# Swapping side chains on a minibinder for a CENP-V/GFA protein

Our target was a CENP-V/GFA domain-containing protein from Alphaproteobacteria.

Target sequence: MKRLAQCHCGSLRAKTSGDPLMVSLCHWRDCQRSTGAVAGSGAVFEKAEVTTEGKWKLFERAGADGRKVRFHFCPNCGTSLYWEGDFNPNLRIVAVGAFADPTFPAPLVSVYERSRHDWLQLPDGMARAQRGLVSLAATVDDRPLGERMR

Starting binder: GRKMRLLQILSQKILDIFEIVADNKGEDEKIKKLVKQIDELIEENKKDYKEIKKEYNSIKFFIQVIEEKIEEVGNEKQKELLQILKELLKKV

Computed backbone of the complex, before any changes:
């Protein structure tokens, strides 16, 4: 199956092959800030399953475990479309909302539940964690970017 | 359906293991119990889990994450338990 994700204006696009390895819903405060939404949702693909087109700019920050995460955003409209991290350089994560497809596969897991909005109820059966999937090292600093030691 | 429910149950047990590893409080017996529960769940539903592996990429993703955690964990008992979990997931 092939799917298209794009930025708000359409100039930055990501074409995906097959179903994602994983879809997650992320309540980490940095996921909320980076998307401007009450929660972020990423679809994880191997890089070979994602072809990108259009101009982008890069925003790089440390993730919760200190490893770098690189966000590719549209320089015209600002949408952050896909990101990659040093955690696993063969993976590419595409913003689920950028598919604008209500039939897109649902999240299997909900992570960073410690900062989920109380009023945001999730379907029964979804697996839940207080921390993130890739940042579960024992001594992870999971504070938002602006609150970490400088 | 039944296969999705089984995947959700498996996913929750794997996430519980990840949380215990992240706490790093020497709670290896809790991890051992969860690994045993996953083994029993897979054996009791073997046909369904074989089909889950064919239909859903999430098993492949969890194996990849487990590999990363094995390299990050300093506790040798936890490494052993995570290796056992990895092999269980590969068998389905």

Every structure and every change in binding you will meet here came from computation, and none was observed in an experiment.

## 1. E19D, E68D and E72K

The sequence containing E19D, E68D and E72K was predicted to bind far more loosely than the starting binder, our first reference. In that reference, E19 formed a salt bridge with target R131, while E68 and E72 paired with target R67. The swaps shortened two acids and reversed the third's charge. No reliable pose emerged, so we could not tell which mattered.

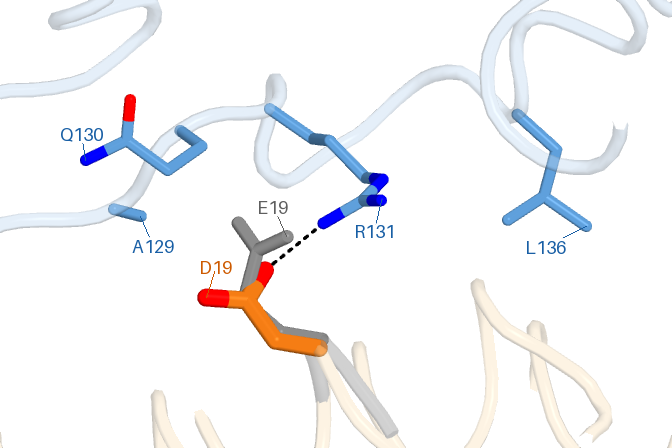
E19D beside target A129, Q130, R131 and L136, with the old side chain gray, the new one orange and target residues blue. In every panel, a dashed line is a polar contact in that particular model; the description keeps to bonds found in a majority of the models.

## 2. S58A and K69A

With S58A and K69A, the modelled binder held the target much less firmly. Binder S58, on helix 4, had hydrogen-bonded to the backbone of target L21, which alanine only grazed. Position 69 shifted from target L136 to V134, and binder E19 lost its salt bridge to target R131. The interface appeared to have rearranged beyond the swapped sites.

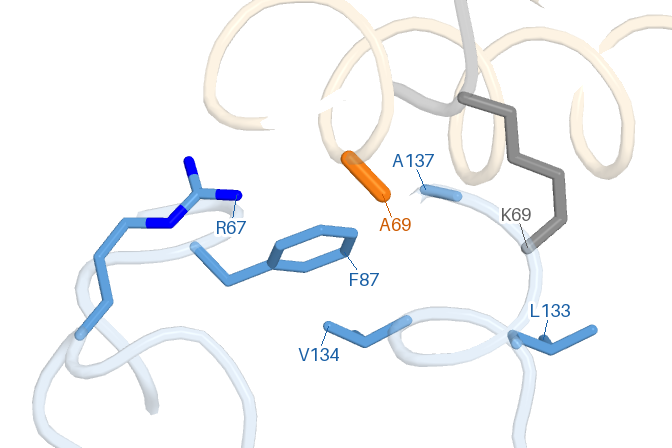
K69A near target L133, V134 and A137, with the old binder laid onto the new pose.

## 3. F18L, E19K and A22G

For F18L, E19K and A22G, the prediction was a large loss of affinity. On helix 1, F18 and A22 had rested against target L136, and E19 had paired with target R131. No dependable pose remained. Lysine might have repelled that arginine, while leucine and glycine offered less surface for packing.

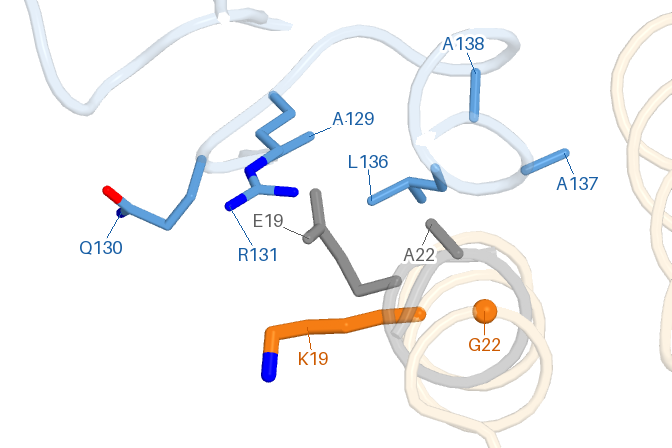
E19K and A22G with target A129, Q130, R131 and L136.

## 4. S58A and E68D

The candidate containing S58A and E68D was expected to bind far more loosely. Serine had bonded to the backbone of target L21, and glutamate had reached target R67 and F87. Trimming both might have loosened helix 4, but without a trustworthy pose that remained a guess.

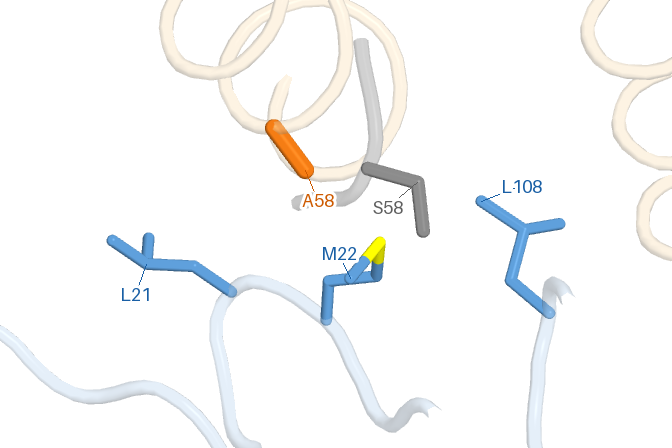
S58A beside target L21, M22 and L108.

## 5. Q8Y and E19D

With Q8Y and E19D, the predicted hold was much weaker. Tyrosine kept the glutamine's contact with target G125 and added L108 and M126. Farther along helix 1, however, binder D19 only brushed target R131, without the glutamate's salt bridge or backbone hydrogen bonds. The ring's extra packing may have come at the cost of seating the helix properly. We kept the starting binder.

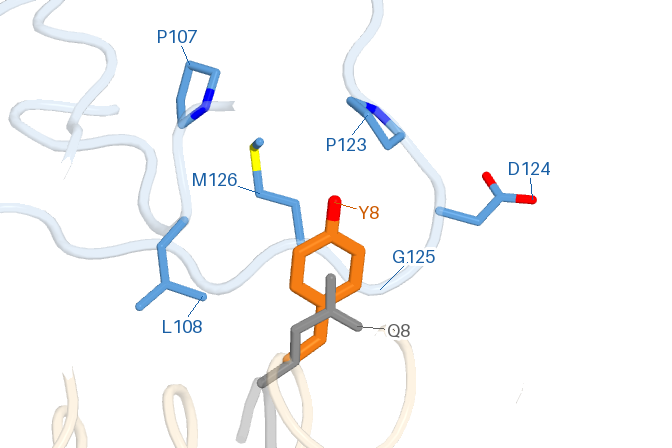
Q8Y with target L108, G125 and M126.

## 6. D16S and N57K

D16S and N57K together were computed to enhance affinity. Binder position 16 had no lasting target contact before or after. K57 preserved the asparagine's hydrogen bond to the backbone of target D19 and its packing on target L21, and added a salt bridge to target E49. That charge pair may have helped, although binder E19 lost its own with target R131. This candidate became the reference.

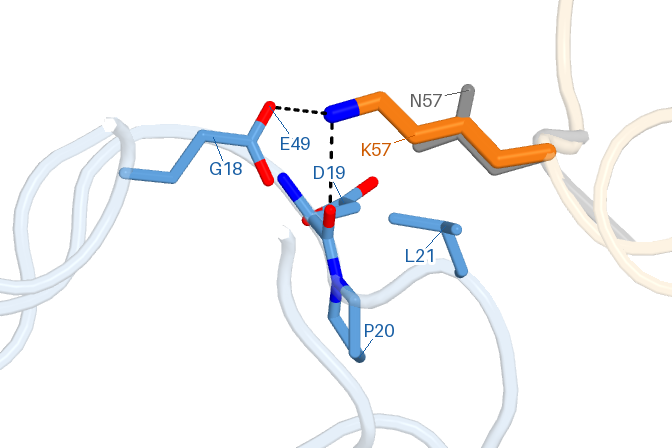
N57K among target D19, P20, L21 and E49.

## 7. L7I and L15K

The sequence containing L7I and L15K bound far more loosely in the prediction. Binder L7 had touched target L108, while L15 nestled among target V109, A127, R128, A129 and L133. No credible pose survived. Burying a charge in that largely nonpolar patch was the likelier problem, though isoleucine could have contributed.

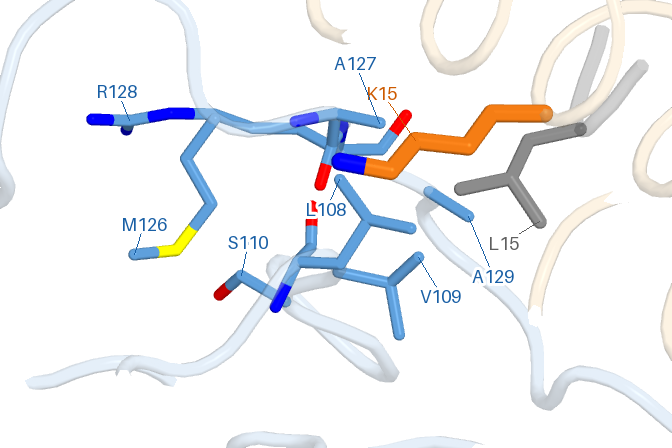
L15K near target V109, A127, R128 and A129, with the variant laid onto the earlier design's pose.

## 8. E19D and Q64M

With E19D and Q64M, the binder was predicted to hold the target more firmly. This time binder D19 retained the glutamate's packing on target A129 and Q130 and its hydrogen bonds to the backbone of Q130 and R131. On helix 4, Q64 had only skimmed the target, whereas flexible, nonpolar methionine settled against target L91. Binder F18 also gained target L133. Better hydrophobic packing plausibly explained the gain, and both swaps joined the reference.

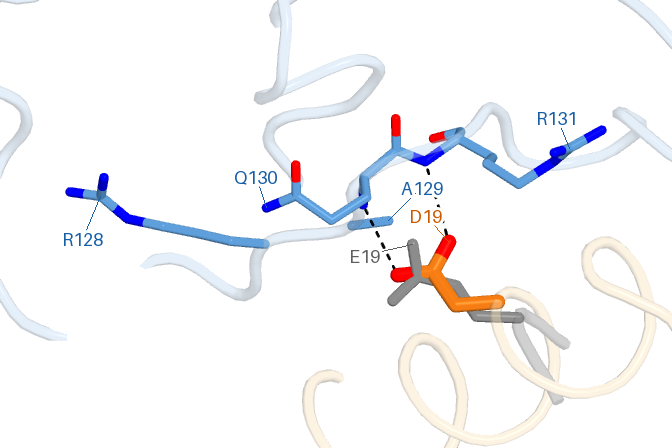
E19D alongside target R128, A129, Q130 and R131.

## 9. L15I and E72Q

L15I and E72Q came out roughly neutral for predicted affinity. Isoleucine occupied the leucine's patch and also touched target L133, suggesting that another aliphatic side chain could serve here. Binder Q72 stayed against target L136 but gave up the salt bridge to target R67. The reference stood.

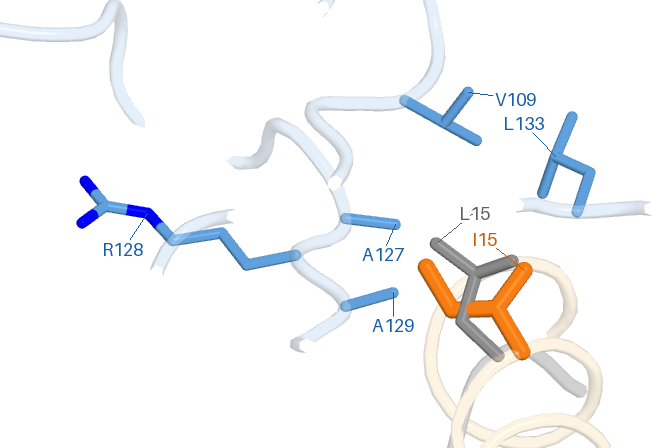
L15I among target V109, A127, R128, A129 and L133.

## 10. E55K, S58A and E68D

The candidate containing E55K, S58A and E68D bound about as tightly as the reference in the model. Position 55, on helix 3, made no stable target contact either way. A58 kept the main-chain hydrogen bond to target L21, which needs no hydroxyl, and D68 still reached target R67 and F87. Notice that the pair so costly in candidate 4 was tolerated in this setting. Nothing was carried forward.

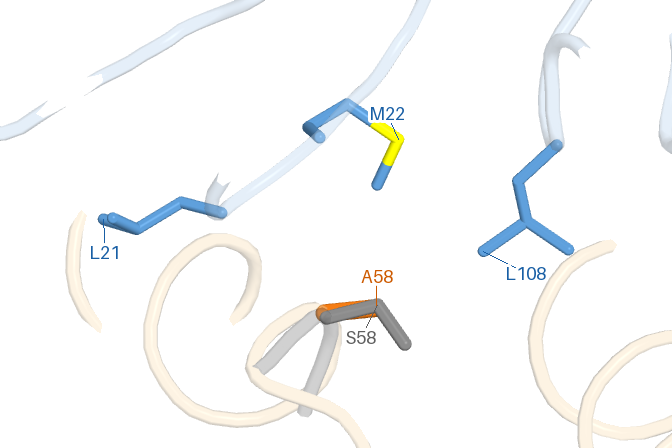
S58A next to target L21, M22 and L108.

## 11. E68D, K69A and E72K

With E68D, K69A and E72K, the computed hold was firmer. Binder D68 preserved the salt bridge to target R67 and the packing on F87. A69 traded a hydrogen bond to the backbone of target L133 for packing on L136, and binder F61 gained target L91.

Binder K72 lost the glutamate's salt bridge and lay against target R67, positive beside positive. Improved packing may have outweighed that repulsion, but the contacts did not fully explain the result. This became the reference, now including all the swaps from candidate 1, a reminder of how much context mattered.

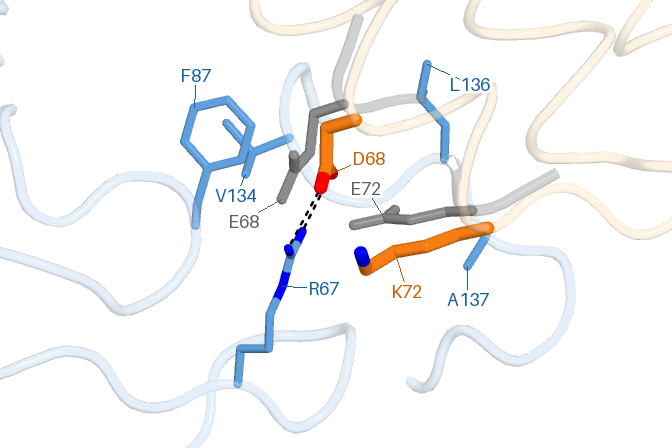
E72K and E68D with target R67, F87 and L136.

## 12. K57I and D68F

For K57I and D68F, we saw a steep fall in predicted affinity. Isoleucine packed on target P20 and L21 but could not supply the lysine's hydrogen bond to the backbone of target D19. Phenylalanine lay against target R67 and F87 without the salt bridge. Nonpolar contact seemed a poor substitute for these polar links.

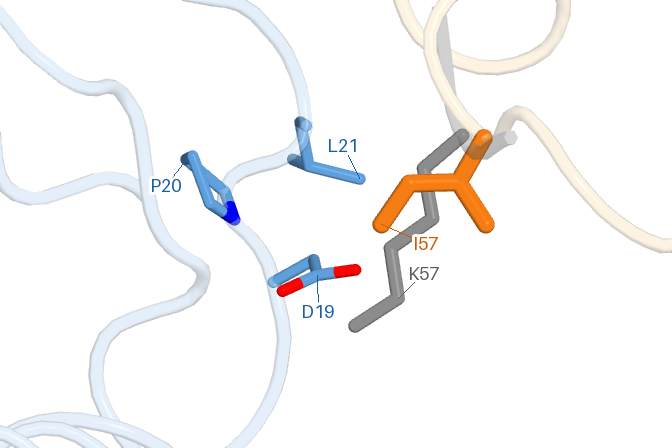
K57I beside target D19, P20 and L21.

## 13. D19H, D68N and A69I

The sequence containing D19H, D68N and A69I was modelled as binding far more loosely. Binder H19 lost the hydrogen bonds to the backbone of target Q130 and R131. N68 had only a backbone hydrogen bond with target R67 in place of the salt bridge, and I69 moved from target L136 to L133 and V134. Binder L15 and F18 also shed packing, suggesting that helix 1 had slipped.

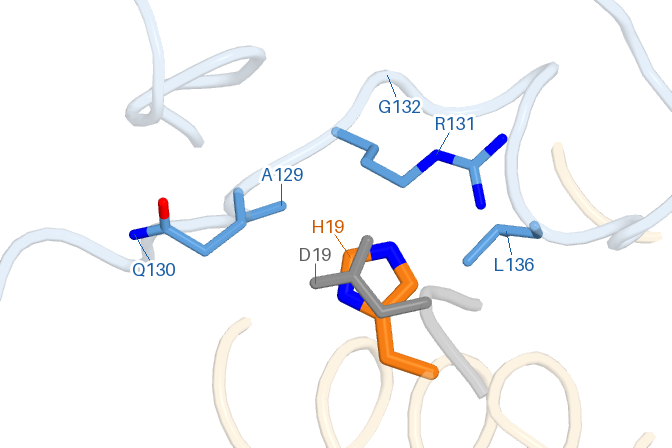
D19H with target A129, Q130, R131 and L136.

## 14. D23Q, M64H and A69F

With D23Q, M64H and A69F, the binder was expected to hold less firmly. Neutral Q23 forfeited the salt bridge to target R131, and the more polar H64 lost the methionine's packing on target L21 and L91. Like isoleucine before it, F69 met target L133 and V134 instead of L136. Any of these changes could have contributed.

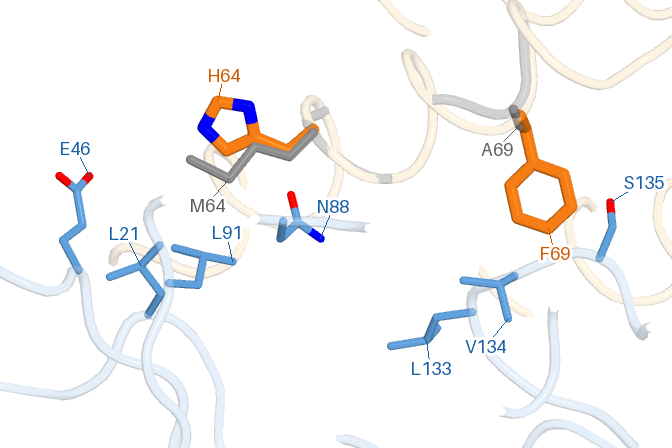
M64H and A69F with target L21, L91, L133 and V134.

## 15. L15E and K72E

L15E and K72E sharply reduced computed affinity, leaving no reliable pose. K72E removed the like charge beside target R67 and restored a residue that earlier references had tolerated. Suspicion therefore fell on binder E15, which, like lysine earlier, brought a charge to the patch around target V109 and A129.

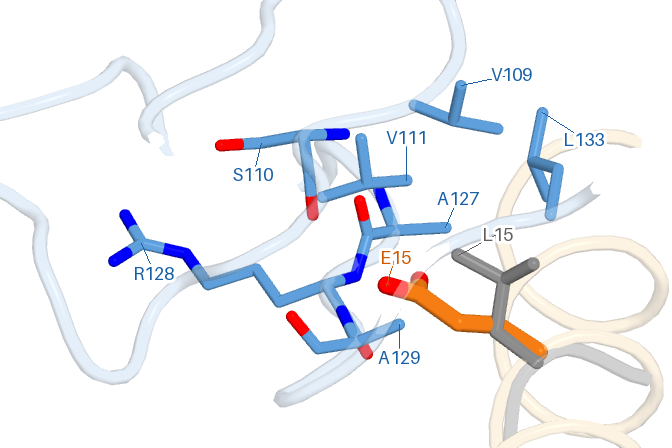
L15E near target V109, A127, R128 and A129, with the variant laid onto the earlier design's pose.

## 16. F18I, A22E and M64I

The candidate containing F18I, A22E and M64I was predicted to bind more loosely. Binder F18 had covered target L133 and L136, but isoleucine made only glancing contact. Position 22 moved from target R131 to S135, forming no salt bridge, and I64 touched target F87 instead of L21 and L91. Shape and reach seemed to matter as well as hydrophobicity.

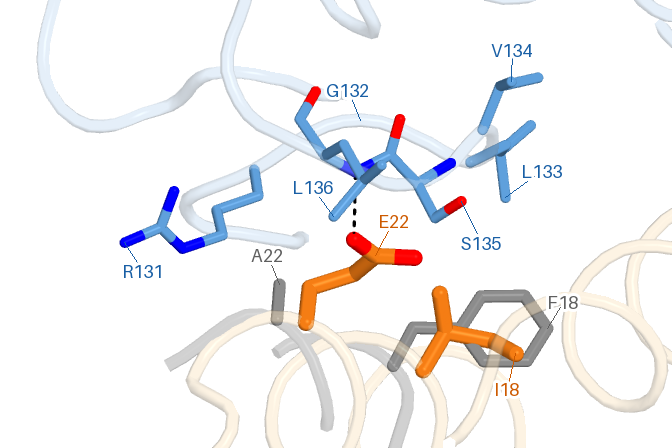
A22E and F18I with target R131, L133, S135 and L136.

## 17. D23R, K57F and F61D

With D23R, K57F and F61D, the predicted hold was far weaker, and no pose could be trusted. Binder D23 had paired with target R131, K57 had bonded to the backbone of target D19, and F61 had packed among target L21, M22, V44 and L91. Charge repulsion, a missing hydrogen bond and a buried acid were all plausible causes.

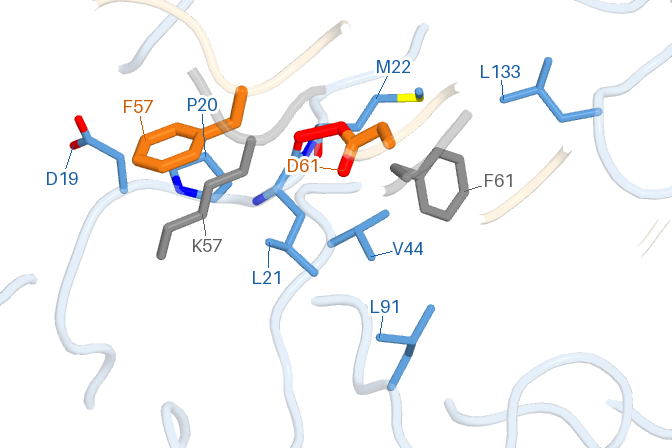
F61D and K57F with target D19, L21, M22, V44 and L91.

## What this target wanted

The best design was candidate 11, carrying D16S, E19D, N57K, Q64M, E68D, K69A and E72K. It had a confidently modelled interface and was predicted to bind far better than the starting binder.

Final binder: GRKMRLLQILSQKILSIFDIVADNKGEDEKIKKLVKQIDELIEENKKDYKEIKKEYKSIKFFIMVIEDAIEKVGNEKQKELLQILKELLKKV

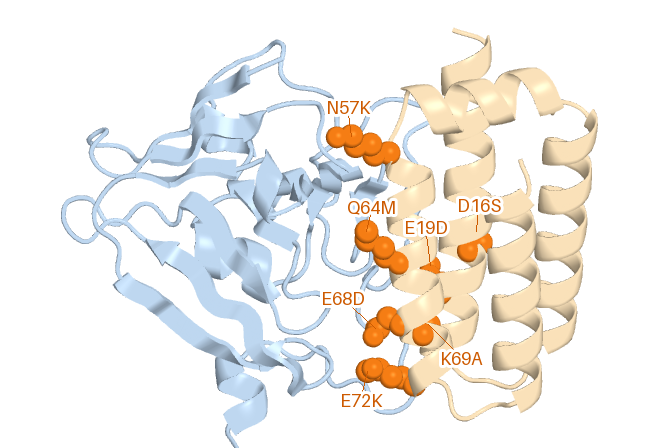
The final complex, with the target pale blue, the binder pale orange and side chains that differ from the start as orange spheres.

No swap was tried alone, so these preferences are inferences. On helix 1, the predictions favored leucine or isoleucine at 15, against target V109 and A127 to A129, and phenylalanine at 18, against target L133 and L136. They favored an acid at 19, bonding to the backbone of target Q130 and R131, a small alanine at 22, and aspartate at 23, paired with target R131.

On helix 4, they favored lysine at 57 for the backbone of target D19, although its salt bridge to target E49 did not persist. Phenylalanine at 61 and methionine at 64 suited the hydrophobic patch around target L21 and L91. An acid at 68 suited target R67, and alanine at 69 fitted against target L136. Position 72 tolerated either charge.

The predictions argued against charges at binder positions 15 and 61, against giving up the acids at 19, 23 and 68, against nonpolar residues at 57, and against bulky hydrophobic ones at 69. Above all, they favored a well-fitted pair of nonpolar patches, with polar anchors along their edges.